# A minibinder against dTDP-4-dehydrorhamnose 3,5-epimerase

The binder covered a surface of dTDP-4-dehydrorhamnose 3,5-epimerase made up of an exposed β-strand edge, nearby strands and the surrounding loops. The 71-residue starting design met it with a sheet and a helix.

Target sequence: MRFAPTAVAGAFVVEVEVRADDRGMFARTFCAESFAAHGLASVYPQCNLSQNHRRGTLRGMHYQADPKPEAKLVRAVRGRVFDVALDLRRESPTYLKWASVELDATIHNAFYIPAGCAHGFLTLEDDCELFYQMSAIYLPELARGVRWDDPAFSIAWPFTPSVISERDVALESYSQEKSL

Starting binder sequence: MLDLEAMSVEKDGFKVFLTEVGERVYVVGEVNGNQAPSLAENFDDYTEEQVYEYLERELRRFREAYDAQNQ

In silico complex, binder last:
């Protein structure tokens, strides 16, 4: 298992080591010891699945606020997505920077997104499915978001989304003065 | 035997370069301290010139995506 740093401090591309034979392949997708040795969250009390029917489906940008922020380990189990971490940690050396990774179910790569970062994605094909491992239990009263298209971030989405939920469209523009 | 990690193109604040992660090669678009890695092509049969032509196409694609989102 390999960990590649990104433009967001503590956010990593995670590569699996594939063992292949005539039946197919086997790969370890998570190891608590390996993650702990790299200083990454190693306990994931909740896992989620999202199914996205159409290419151009955007979800985000979402995070969970203090006192229960969450790290995420995200992979595509079907299709390909443009996956994004946005650093909203005010004391971070990479505050307001973003990093993306193209997650591809055929290569089984993943994106580790630290607590305090917002997450979003854009599907690159029809019928994409993402599997999430979350380092905190979901608490709806702490659920937060920022707009995917806020010019304060200038996220380089590969094309204009065609499907966005009403909730995500209604997210407010980010303001550093509102940093809570 | 090409030194892929020494190869990059840069224009007007946009940079594209290659990085190796395990056995995979990623092409990374970079602008204003932000990065977008994606899986690169297989370069086993590429000349150095062909790799740079690939990087130039990736730079234009990345710049177009960035510019479209920033109006």
């Amino acid at each position: 298992m390999r960990f590649a740093p990104t433009a967001v401090a503590g956010a990593f591309v995670v590569e699996v080591e594939v063992r292949a034979d005539d039946r197919g392949m086997f790969a370890r997708t998570f190891c608590a010891e390996s993650f702990a040795a790299h200083g990454l969250a190693s306990v994931y009390p909740q896992c989620n699945l999202s199914q996205n029917h159409r290419r151009g489906t955007l979800r985000g940008m979402h995070y969970q606020a203090d006192p229960k922020p969450e790290a995420k380990l995200v992979r595509a189990v079907r299709g390909r997505v443009f996956d994004v971490a946005l650093d909203l940690r005010r004391e971070s050396p990479t505050y307001l920077k973003w990093a993306s990774v193209e997650l591809d179910a055929t290569i089984h790569n993943a994106f580790y997104i630290p607590a305090g970062c917002a997450h979003g994605f854009l599907t690159l094909e029809d019928d994409c499915e993402l599997f999430y491992q979350m380092s905190a239990i979901y608490l709806p009263e702490l659920a937060r978001g920022v707009r995917w298209d806020d010019p304060a971030f200038s996220i380089a989405w590969p094309f204009t989304p065609s499907v966005i939920s009403e909730r995500d469209v209604a997210l407010e523009s980010y303001s550093q003065e509102k940093s809570l | 035997m090409l030194d892929l990690e020494a190869m990059s193109v840069e224009k007007d604040g946009f940079k594209v370069f290659l990085t190796e992660v395990g056995e995979r090669v990623y092409v990374v678009g970079e602008v204003n301290g932000n990065q977008a890695p994606s899986l690169a092509e297989n370069f086993d049969d590429y000349t150095e010139e062909q790799v740079y032509e690939y990087l130039e196409r990736e730079l234009r694609r990345f710049r177009e995506a960035y510019d479209a989102q920033n109006q």

All structures here were computed, and every gain, loss or tie was an estimate rather than a measurement. Each trial made one substitution in the best design so far and was compared with it.

## 1. Q to V at position 35

Binder Q35, in the fourth strand, touched target A7 and hydrogen-bonded to its backbone, while pairing main chain to main chain with target W98 and S100. Valine came out far behind in the prediction. The variant could not be placed reliably, possibly because valine lacks the reach and amide needed to bond to A7.

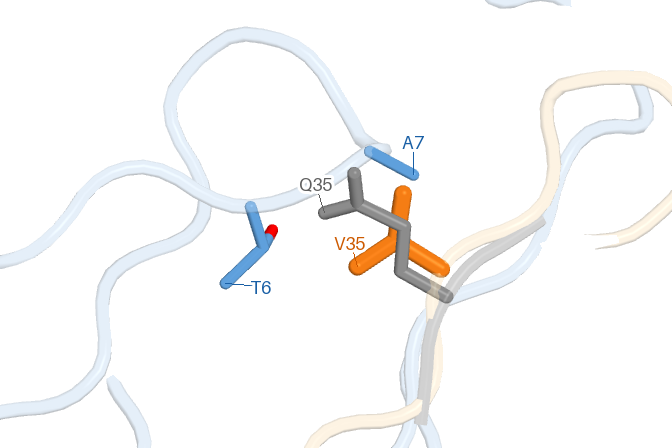
Q (gray) to V (orange) at position 35, with the variant overlaid on the earlier design's pose and target T6 and A7 in blue. Each close-up shows one of several predicted models, with close polar atoms joined by dashes; only those that persist from model to model count as bonds in the text.

## 2. R to M at position 24

In the binder's third strand, R24 lay against target E15 and I107. The prediction put methionine far behind. No dependable binding arrangement emerged, perhaps because a nonpolar side chain made a poor partner for the acidic E15.

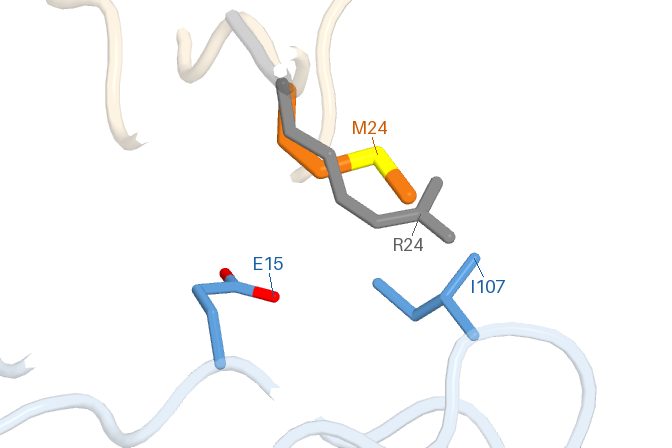
R to M at position 24, with target E15 and I107.

## 3. S to K at position 38

Binder S38, in the fourth strand, rested against target E102. Lysine came out far ahead in the prediction and was carried forward. It touched the same glutamate, while binder N34 lost its hydrogen bond to the target W98 side chain and binder P37 lost contact with target V101. Attraction between lysine's positive charge and E102 probably outweighed those losses.

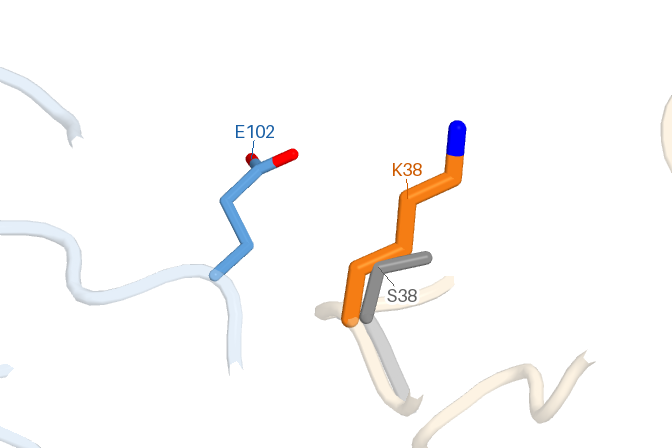
S to K at position 38, beside target E102.

## 4. Y to L at position 26

From the third strand, binder Y26 contacted target V13 and E15 and hydrogen-bonded to E15 and N109. With leucine, the design fell far behind in the prediction. Leucine held no stable target contact, and binder R24 and L39 lost their packing against target E15 and I107, respectively. Despite new contacts elsewhere, this patch apparently needed tyrosine's long ring and hydroxyl.

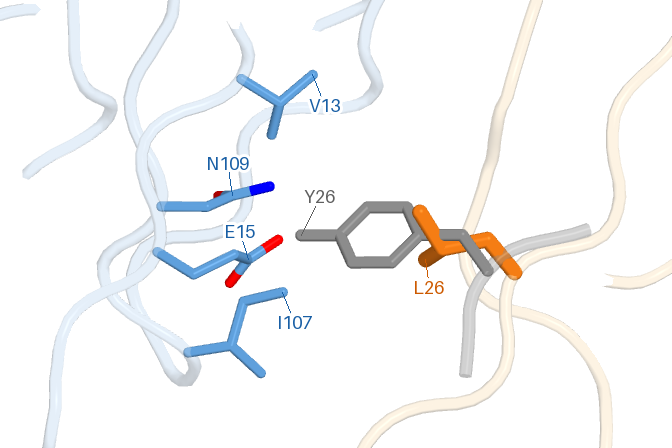
Y to L at position 26, with target V13, E15, I107 and N109.

## 5. G to Q at position 22

G22, in a binder loop, only grazed target R2. The substitution came out far behind in the prediction. Glutamine settled against R2 and some distant contacts formed, but binder V21 lost target A4 and E15, and binder R24 also lost E15. Glycine may have allowed a loop shape that held those neighbours in place.

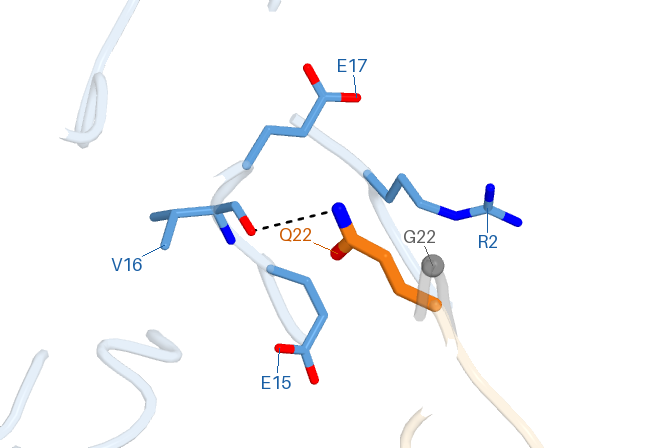
G to Q at position 22, with target R2, E15, V16 and E17.

## 6. N to G at position 32

Binder loop residue N32 hydrogen-bonded through its backbone to target K97. Glycine finished about level in the prediction and was not kept. The bond survived, which suggested that it needed no side chain. Elsewhere, gains and losses seemed to offset each other: binder Q69 gained a hydrogen bond to target T160, for example, while binder Q35 lost its pairing with target W98.

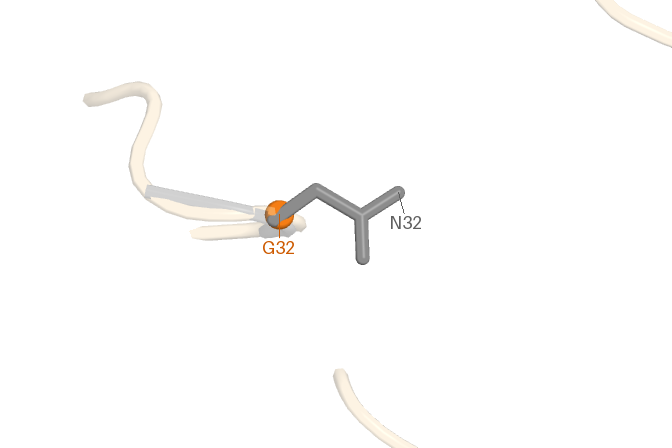
N to G at position 32, with no target residue near enough to be drawn.

## 7. K to N at position 38

Binder K38, retained from trial 3, lay against target E102. Asparagine ended far behind in the prediction, so lysine stayed. The shorter, neutral side chain scarcely reached E102, and binder Y26 lost target V13, although the fourth strand gained other contacts. With serine and asparagine both trailing lysine, reach and positive charge seemed to matter more than polarity alone.

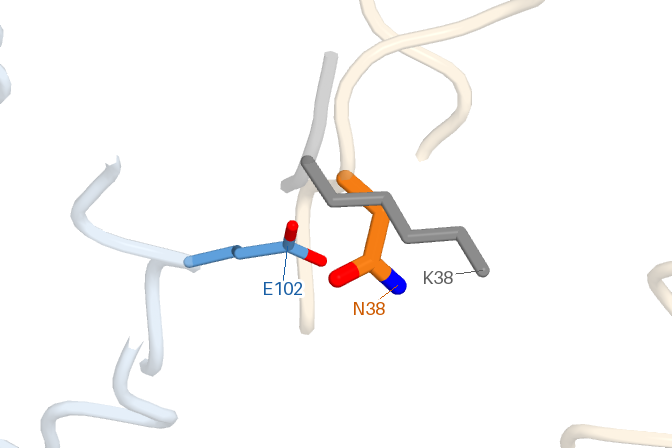
K to N at position 38, beside target E102.

## 8. A to D at position 65

On the binder's helix, A65 touched target P158. The prediction placed aspartate about even, and alanine remained. Aspartate kept the same contact, and its charge may have stayed exposed to water, neither helping nor hindering.

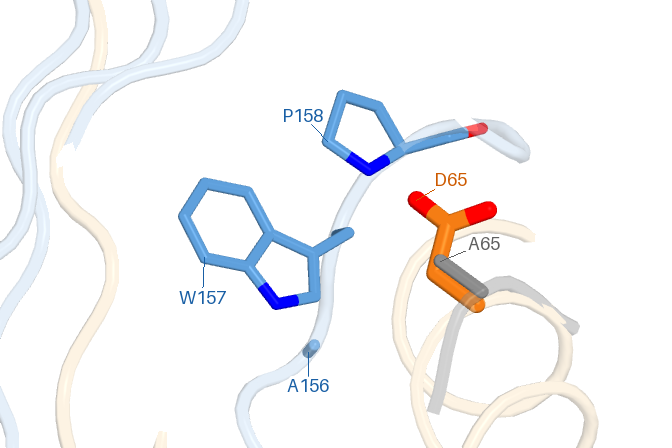
A to D at position 65, with target A156, W157 and P158.

## 9. P to I at position 37

Binder P37, in the fourth strand, sat against target S100 and paired with the backbone of target E102. Isoleucine came out ahead in the prediction and joined K38 in the best design so far. It contacted target T6, V13 and V101, kept the E102 pairing and added a backbone hydrogen bond with S100. Binder A65 also gained contact with target A156.

Unlike proline, isoleucine has a backbone NH to donate, and its branched, nonpolar side chain suits a strand. Better pairing and fuller packing probably both contributed.

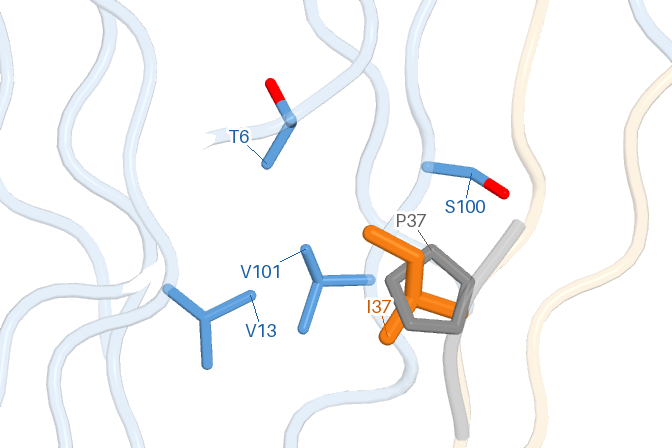
P to I at position 37, with target T6, V13, S100 and V101.

## 10. Q to R at position 69

Near the end of the binder's helix, Q69 now touched target S154 and I155. Arginine came out roughly level in the prediction and was not adopted. It leaned on target W157 instead, apparently an even exchange.

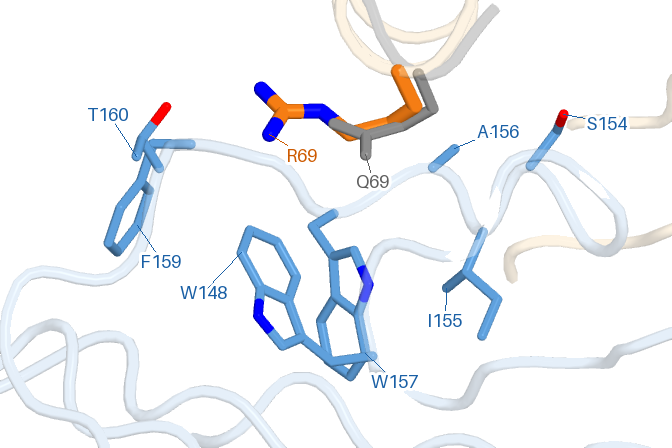
Q to R at position 69, with target residues including S154, I155 and W157.

## 11. F to M at position 62

Binder F62 reached from the helix to target W98 and A156. The prediction was a near tie, leaving phenylalanine in place. Methionine only brushed W98 and lost A156, so the ring's packing probably contributed little.

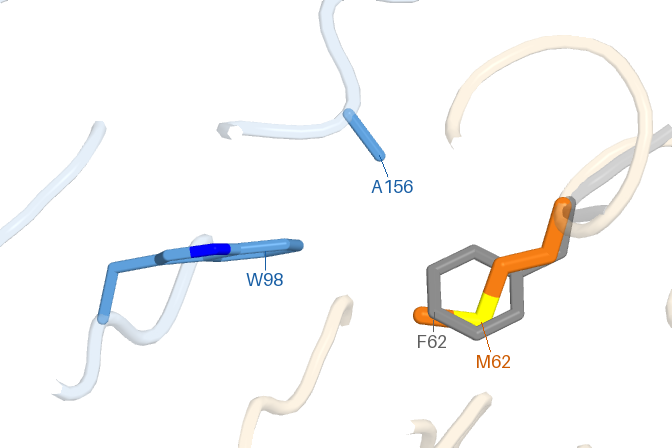
F to M at position 62, with target W98 and A156.

## 12. Q to W at position 69

Binder Q69 still rested on target S154 and I155. Tryptophan finished about even in the prediction and was not kept. It spread across target W148, D149, I155, A156, W157 and T160 and hydrogen-bonded to the W157 backbone. The contacts did not explain why this broader footprint brought no gain.

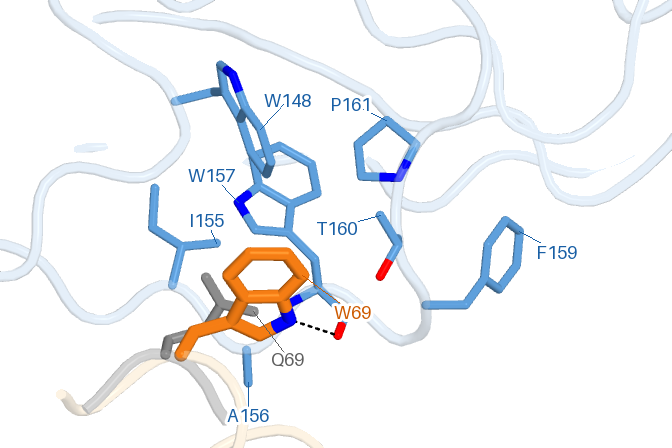
Q to W at position 69, with target residues including W148, I155, A156, W157 and T160.

## 13. N to Q at position 34

In the fourth strand, binder N34 touched target K97 and W98 and hydrogen-bonded to the W98 backbone. Neither version came out clearly ahead in the prediction, so asparagine stayed. Glutamine touched the same residues but bonded to the W98 side chain, suggesting that either amide could find a partner here.

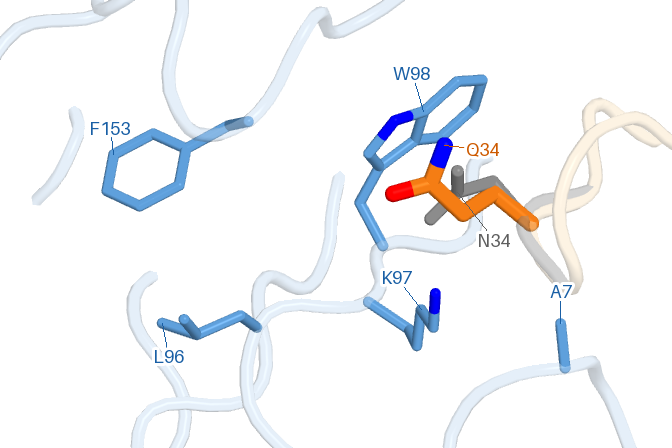
N to Q at position 34, with target A7, L96, K97, W98 and F153.

## 14. R to N at position 24

Binder R24 still lay against target E15 and I107. Asparagine drew about level in the prediction and was not carried forward. It lost I107 but touched and hydrogen-bonded to E15. Set beside methionine's result, this suggested that a polar partner for E15 mattered more than charge, although methionine was tested on an earlier design.

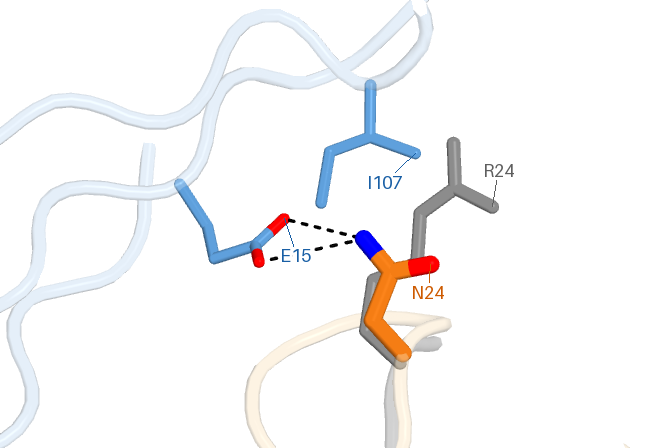
R to N at position 24, with target E15 and I107.

## 15. Y to F at position 66

Y66, on the binder's helix, contacted target S154 and A156. The prediction left phenylalanine about even, and tyrosine was retained. Both contacts persisted, so the hydroxyl appeared dispensable.

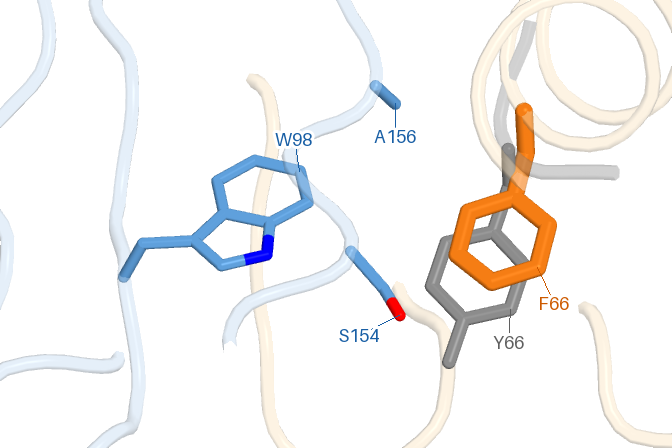
Y to F at position 66, with target W98, S154 and A156.

## The final design

The best design overall carried S to K at position 38 and P to I at position 37. It came out far ahead of the start in the prediction, with a confidently modelled interface.

Final binder sequence: MLDLEAMSVEKDGFKVFLTEVGERVYVVGEVNGNQAIKLAENFDDYTEEQVYEYLERELRRFREAYDAQNQ

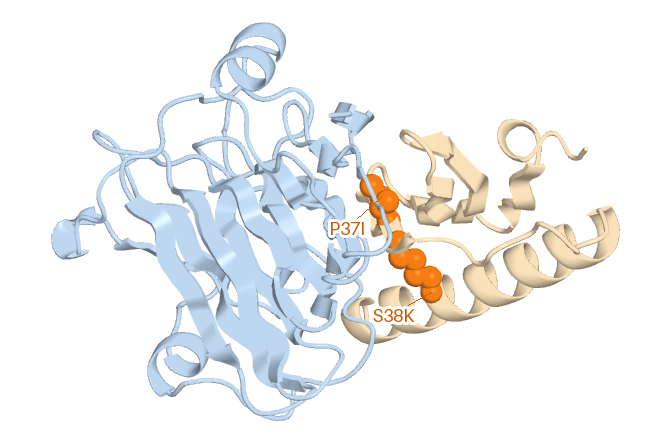
The whole final complex, with the target pale blue, the binder pale orange and the substituted binder side chains I37 and K38 as orange spheres.

## What this target wants from a binder

The predictions favored a binder strand paired along target W98, S100 and E102. On that strand, they preferred glutamine at position 35 to reach the target A7 backbone, a branched nonpolar residue with a free backbone NH at 37, and a long, positive side chain at 38 beside target E102. Around target E15, they favored tyrosine at binder position 26, a hydrogen-bonding side chain at 24 and glycine in the loop at 22.

Binder positions 32 and 34 and helix positions 62, 65, 66 and 69 tolerated the substitutions tried, with no clear predicted gain even from a much larger side chain. The choices the predictions disfavored in the binder were valine at 35, proline at 37, short neutral residues at 38, glutamine at 22, and nonpolar replacements for the partners of target E15 at 24 and 26.